# A nanobody against a Rhodococcus GDSL-like lipase

A cysteine, wedged in sequence between a proline and a second cysteine, marks this site on a GDSL-like lipase/acylhydrolase family protein from an unclassified Rhodococcus. Every structure and binding outcome here comes from prediction, and nothing has been measured.

Target: MRSLIQLEALSADTDLVTVTIGANDINLVTTAPCCLNPLPERYGTSCADAFTAGGVDQQRPLVDQVAPQWGTALDEIRAHAPNAEIVVVGYGTYTPPGGCPDRQPMWPRGADYLQNVIDSVDDAMAAQARSRAMAFVDIRTVTSGHDICADVSRAHYAGVVPAESAVPLHPTALGMQAIGAYVAEQIR

Starting nanobody: QVQLVESGGGSVQAGGSLRLSCAASGNISNFAVIGWFRQGPGKEREGVASIQFLLREIYYTDSVKGRFTISQDNAKNTIYLQMNSLKPEDTAMYFCAGIYSSYNDDGYLLLRWYWGRGTQVTVSS

Backbone model:
């Protein structure tokens, strides 16, 4: 889906917009599947190696290049909801350092690389929101320790395994509640 | 729904060869990763070989390197496991499995495991 489709729900009567954008523009949706490795013992070749081949990171420079487009999208949202407070909500902590290869099919360096890209997106989006006097809510702390490697009873993000309860790599019901409560607290 | 159906299992003497096939009902290129797993008598299931389609990388567990080859035939929507120089310890139920990736209308990534029912390979000494 393109971001413009959601703009039709906005109007001059809208008082608050909370938004998370940017994942599709930097191949985050493509990068995550590249880091899936079902064999448990390989540390020599990972998505981290693939995306940094030749000593040049392929993903982090893309974040800097596309970040102005995220700013333009925020301007478009403001145009469709001119009286609203606009609050940009970042992406959270999806994996701990080293991941959990015995539970989720990602090798340690691949998990670290993916989270570093996500962190770069958060930092760049925060800069775009700040330059427009829009609030940015950083949810990495409220989701830390509740990532895809956490016990299922405490996880705020769904892992790739098991597949049946939520959309993989998306917030769980518990995660939606915790993030929502945190965002509400931060914008008081 | 995607279905994975294995075939080609059977009995063979040590040193022999078998080729396993895994036919997919969905487009095999939509798997982020697909491969072969096995479970021997009294053992836990282990990964054998896989293809990471997005990185174009092929992985093998150490015990089969040089003896087994994973490959694909996109026209037949099938992956193969060529097993050469078979040993009695290769005796196992072999499963085809992978993580299917797709995108909904909103652009969100959807990932789902699919598993075949397995095919038995028995290697006699």
């Amino acid at each position: 889906m393109r971001s413009l489709i959601q703009l039709e729900a906005l109007s001059a009567d809208t008082d608050l917009v909370t938004v998370t954008i940017g994942a599709n523009d930097i191949n985050l949706v493509t990068t995550a599947p590249c880091c899936l490795n079902p064999l448990p013992e390989r540390y020599g070749t990972s998505c981290a190696d693939a995306f940094t081949a030749g000593g040049v990171d392929q993903q982090r420079p893309l974040v800097d290049q596309v970040a102005p487009q995220w700013g333009t999208a925020l301007d478009e949202i403001r145009a469709h909801a001119p009286n609203a407070e606009i609050v940009v909500v970042g992406y959270g902590t999806y994996t701990p350092p080293g991941g959990c290869p015995d539970r989720q099919p990602m090798w340690p360096r691949g998990a670290d690389y993916l989270q570093n890209v996500i962190d770069s997106v958060d930092d760049a989006m925060a800069a775009q929101a700040r330059s427009r006097a829009m609030a940015f809510v950083d949810i990495r702390t409220v989701t830390s320790g509740h990532d895809i490697c956490a016990d299922v009873s405490r996880a705020h993000y769904a892992g790739v395994v098991p597949a049946e309860s939520a959309v993989p790599l998306h917030p769980t019901a518990l995660g939606m509640q915790a993030i929502g409560a945190y965002v509400a607290e931060q914008i008081r | 729904q995607v279905q994975l159906v294995e075939s080609g299992g059977g009995s063979v003497q040590a040193g022999g060869s078998l080729r396993l096939s895994c036919a997919a009902s969905g487009n095999i290129s939509n798997f982020a990763v697909i491969g072969w797993f096995r479970q021997g008598p009294g053992k836990e299931r282990e990964g054998v070989a896989s293809i990471q389609f997005l990185l174009r990388e092929i992985y093998y567990t150490d015990s089969v390197k040089g003896r087994f080859t994973i490959s694909q035939d996109n026209a037949k929507n099938t992956i193969y496991l060529q097993m050469n120089s078979l040993k009695p310890e290769d005796t196992a139920m072999y499963f085809c499995a992978g993580i299917y990736s797709s995108y909904n209308d909103d652009g969100y990534l959807l990932l789902r495991w699919y598993w075949g029912r397995g095919t038995q390979v028995t290697v006699s000494s």

Numbering runs sequentially along each chain, without an antibody scheme. That cysteine, target C34, lies under the binder's CDR2, while CDR3 reaches the target's V160–H170 loop. Each mutant is compared with the baseline, the best design so far.

## The N37 loop and the V167 edge

The S50K, Y108W mutant is predicted to bind far worse than the baseline. Binder S50 in CDR2 only grazes target L39, and Y108 in CDR3 rests on target H170. Both substitutions add bulk, and lysine adds charge, but the mutant has no reliable pose to show which matters.

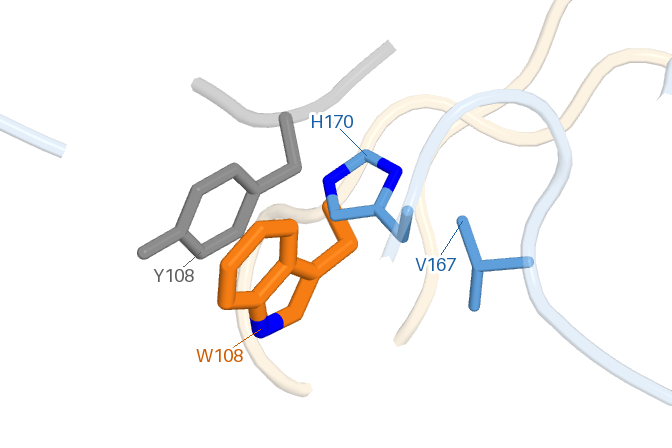
Y108W, laid onto the earlier pose near target V167 and H170, with the old side chain gray, the new one orange and target residues blue. Dashes in these pictures mark polar contacts in a single prediction; some don't hold up in repeat predictions, and the text doesn't count them.

For S50N with G107R, predicted affinity is higher, and this mutant becomes the baseline. Binder N50 packs on target L39 and hydrogen-bonds to N37, which serine did not. In CDR3, G107 brushed target M1 and N24, while R107 finds no steady partner. Elsewhere, binder Q52 gains a bond to the target's L36 backbone and D62 meets target Y43. The short amide at 50 plausibly helps, though it is not tested alone.

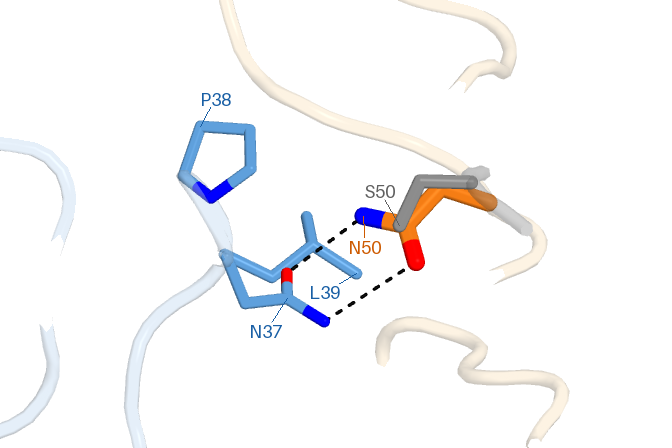
S50N beside target N37, P38 and L39.

Next to the baseline, the Y108I, W113M mutant is expected to bind worse. Binder I108 touches target V167 and H170 as tyrosine did, but CDR3's M113 keeps only target P38, losing tryptophan's contact with V161. The pose shifts, and binder N50 trades target N37 for the Y43 backbone. A broad ring at 113 may help hold the orientation.

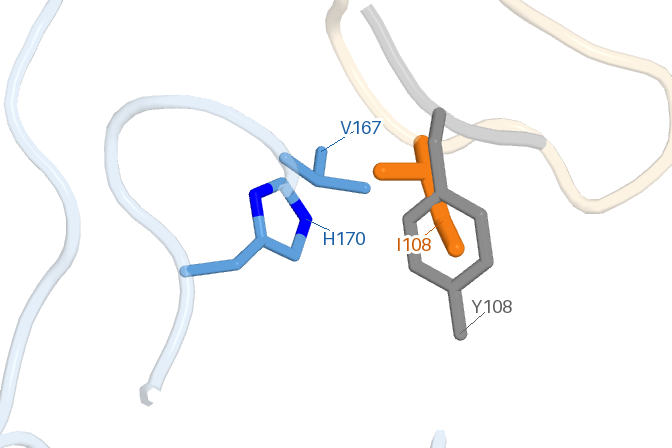
Y108I beside target V167 and H170.

## Around P33, C34 and L36

L55F with L110P is probably far looser than the baseline, and its pose is uncertain. Binder L55 in CDR2 normally packs on target C34 and C47, and L110 in CDR3 on target V167. A rigid ring could crowd the cysteines, or proline could distort CDR3.

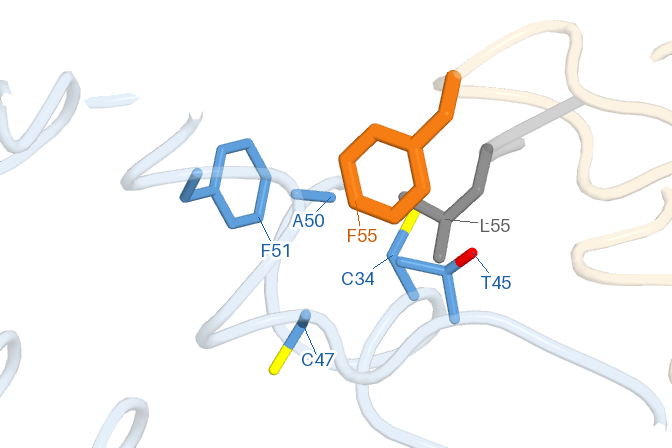
L55F among target C34, T45, C47, A50 and F51.

Against the baseline, R107W with L111I ranks far lower for predicted binding. Binder R107 has no steady contact to lose, whereas CDR3's L111 nestles among target L36, V160, V161 and P168. Branching near the backbone may fit poorly there, or tryptophan may disturb the loop. No dependable pose emerges to decide between them.

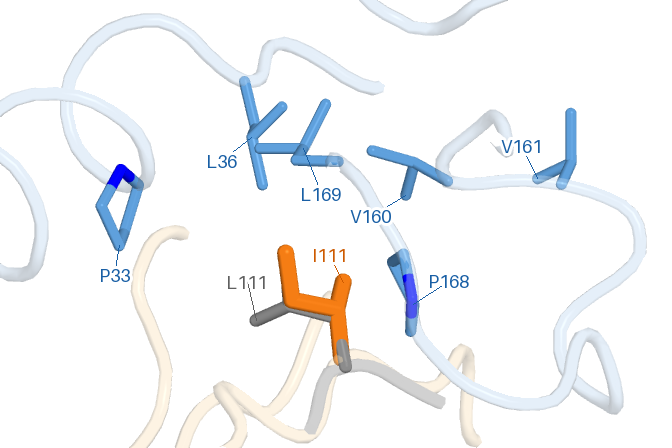
L111I among target P33, L36, V160, V161, P168 and L169.

Q52G with R112K seems, in the model, to diminish affinity sharply, leaving no clear pose. Binder Q52 in CDR2 hydrogen-bonds to the backbone of target P33, C34 and L36, while R112 in CDR3 merely skims target V161. Glycine removes the bonding amide and lysine preserves the charge, so Q52G is the likelier cause.

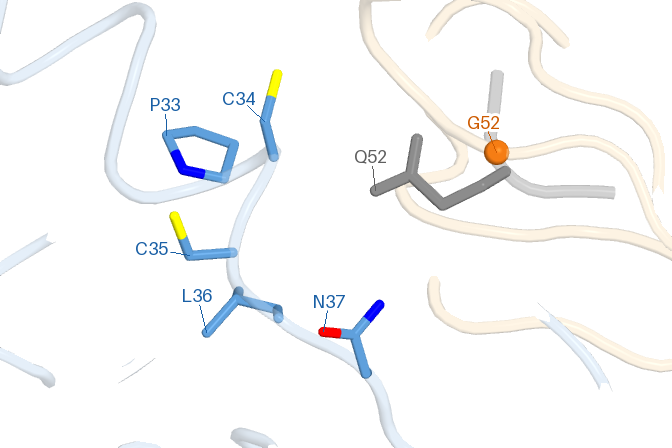
Q52G beside target P33, C34, C35, L36 and N37.

For L54W with L109M, the computed result is a large loss, again without a settled pose. The binder's two leucines flank target P33, with L54 also on C34 and L109 on V29. Tryptophan may be too large, or methionine too flexible, for this packing.

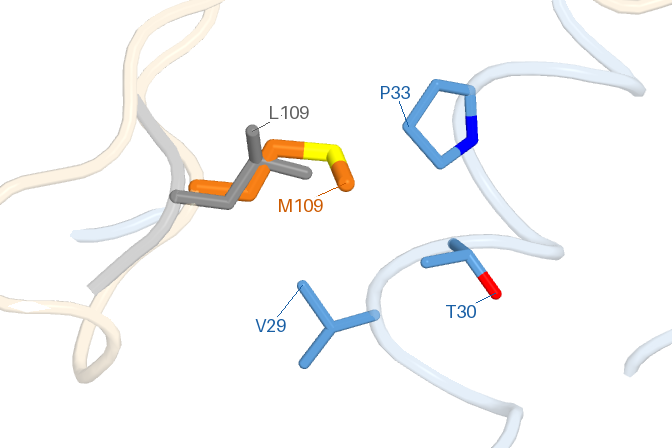
L109M, laid onto the earlier pose near target V29, T30 and P33.

## H170 and the Y43–T45 stretch

With Y108E alone, predicted affinity is higher, and the substitution is carried forward. Binder Y108 packed on target V167 and H170, yet glutamate only brushes them. The contacts do not explain the gain, though this edge may simply suit a polar side chain.

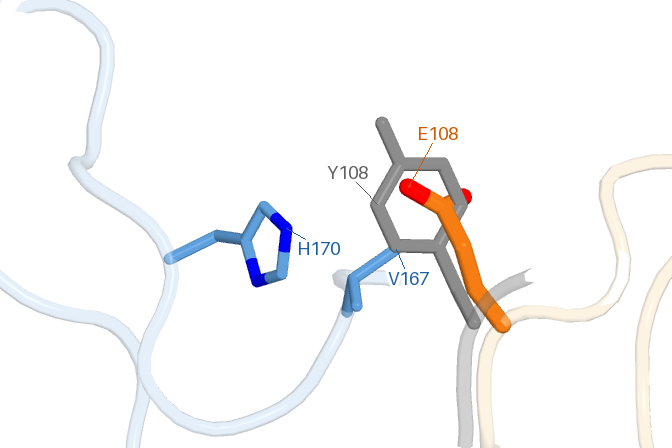
Y108E beside target V167 and H170.

The E57Q, Y59I mutant is modelled to bind better and becomes the baseline. In CDR2, E57 had no steady contact, while Y59 packed on target G44 and W107 and bonded to the T45 backbone. Q57 now takes over that bond and packs on G44 and T45, and I59 sits against target L39, Y43 and W107. Binder T61 loses a hydrogen bond to Y43. The pair appears to divide tyrosine's job between a neutral amide and a compact hydrophobic group.

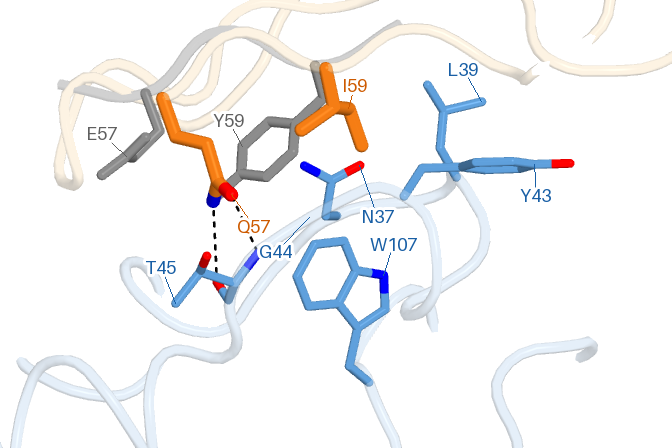
Y59I and E57Q among target N37, L39, Y43, G44, T45 and W107.

N50S with Q57R is probably much looser than the baseline. Binder S50 still touches target L39 but loses the bond to N37, and R57 gives up glutamine's hold on target G44 and T45. This suggests the amides matter, though their shares cannot be separated.

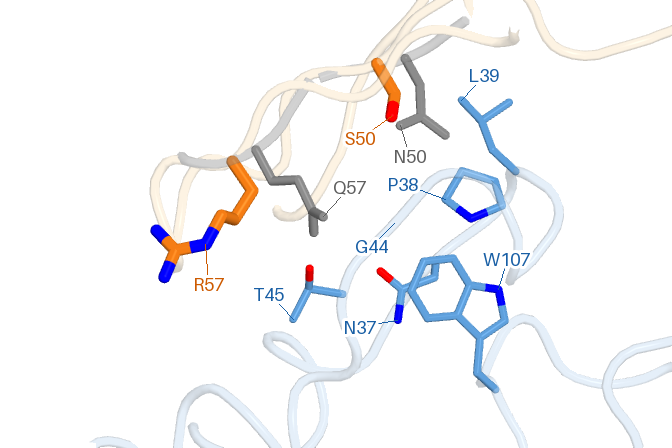
Q57R and N50S near target N37, P38, L39, G44, T45 and W107.

## The P33 helix and the V160–P168 loop

Q52F with L111M ranks far below the baseline in predicted binding and yields no trustworthy pose. Phenylalanine cannot make binder Q52's bonds to the target backbone, and methionine reshapes the contact with target L36, V160, V161 and P168. Losing the amide would also account for the earlier Q52G result, but both mutants carry a second substitution.

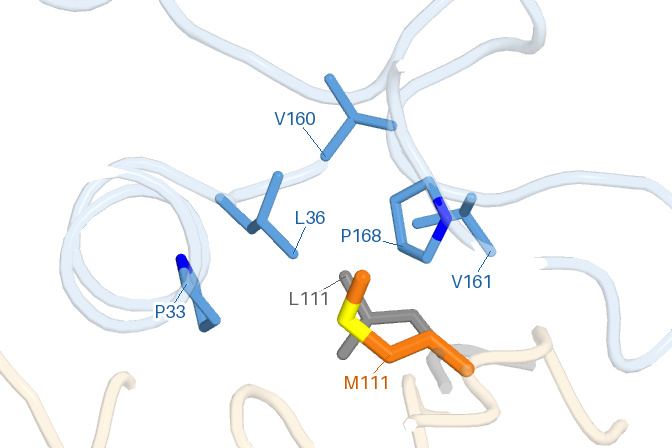
L111M, laid onto the earlier pose among target P33, L36, V160, V161 and P168.

L54F with E108D seems to leave modelled affinity intact, and the baseline stays. Binder F54 covers target P33 and C34 as leucine did, so a modest ring evidently fits. D108 keeps glutamate's light contact with target V167 and adds a hydrogen bond to H170, while binder Q52 swaps its P33 bond for one to target N37.

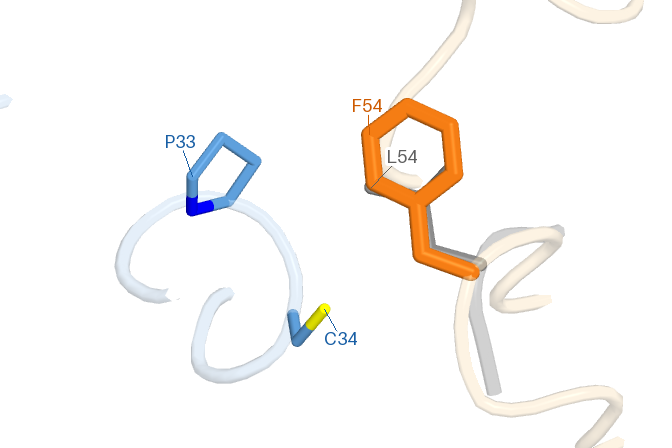
L54F against target P33 and C34.

For Y103W, the prediction is parity with the baseline, so tyrosine stays. This CDR3 residue goes from grazing target T30 to packing on it, apparently too peripheral a contact to matter.

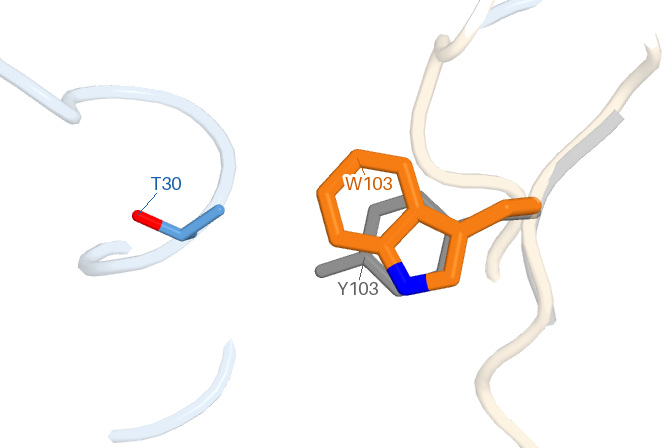
Y103W beside target T30.

With L110K, computed affinity is similar, and leucine is retained. Lysine gives up the binder's packing on target V167 at this position, which looks dispensable. If position 110 contributed to the earlier L110P loss, backbone constraint is the more plausible reason.

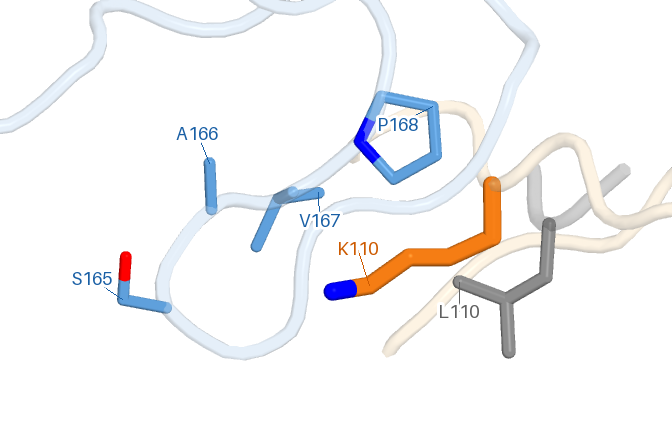
L110K near target S165, A166, V167 and P168.

The E108D, L111A mutant is expected to bind about as well as the baseline and is not adopted. Binder A111 keeps only target V161, losing L36, V160 and P168, while D108 again bonds to target H170 and binder D106 gains a salt bridge to target R2. These gains may offset the lost packing, or leucine may matter less than its contacts suggest.

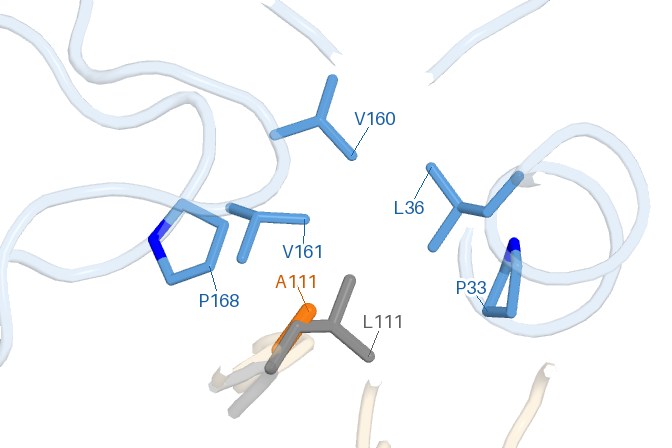
L111A among target P33, L36, V160, V161 and P168.

## The whole interface

The best design carries S50N, E57Q, Y59I, G107R and Y108E. It is predicted to bind far better than the start, with moderate confidence in the modelled interface.

Final nanobody: QVQLVESGGGSVQAGGSLRLSCAASGNISNFAVIGWFRQGPGKEREGVANIQFLLRQIIYTDSVKGRFTISQDNAKNTIYLQMNSLKPEDTAMYFCAGIYSSYNDDRELLLRWYWGRGTQVTVSS

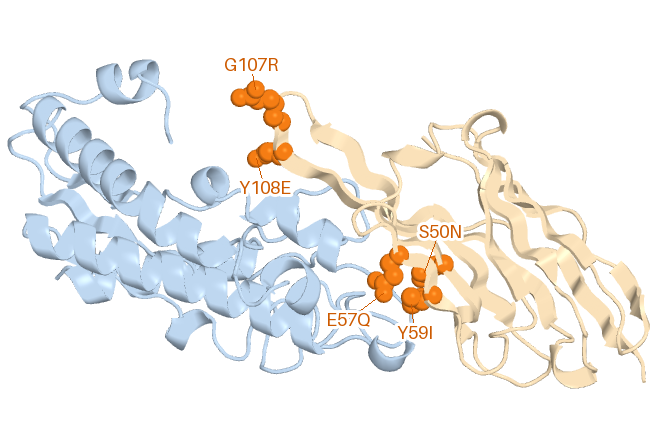
The final complex, with the target pale blue, the binder pale orange and side chains that differ from the start as orange spheres.

The predictions favor neutral amides in CDR2: N50 for target N37, Q52 for the target's P33–L36 backbone and Q57 for its T45 backbone. Around them they favor hydrophobic packing, with binder L54 and L55 over target C34, L109 on P33, I59 against L39, Y43 and W107, and W113 across P38, P105 and V161. Binder 108, facing target V167 and H170, does best with an acid, while 103 and 110 show some latitude.

Replacing the amides, or introducing F55, P110, W54, M109, W107, I111 or M111 into the binder, accompanies large predicted losses. Those substitutions all come in pairs, so each is grounds for caution without being individually to blame.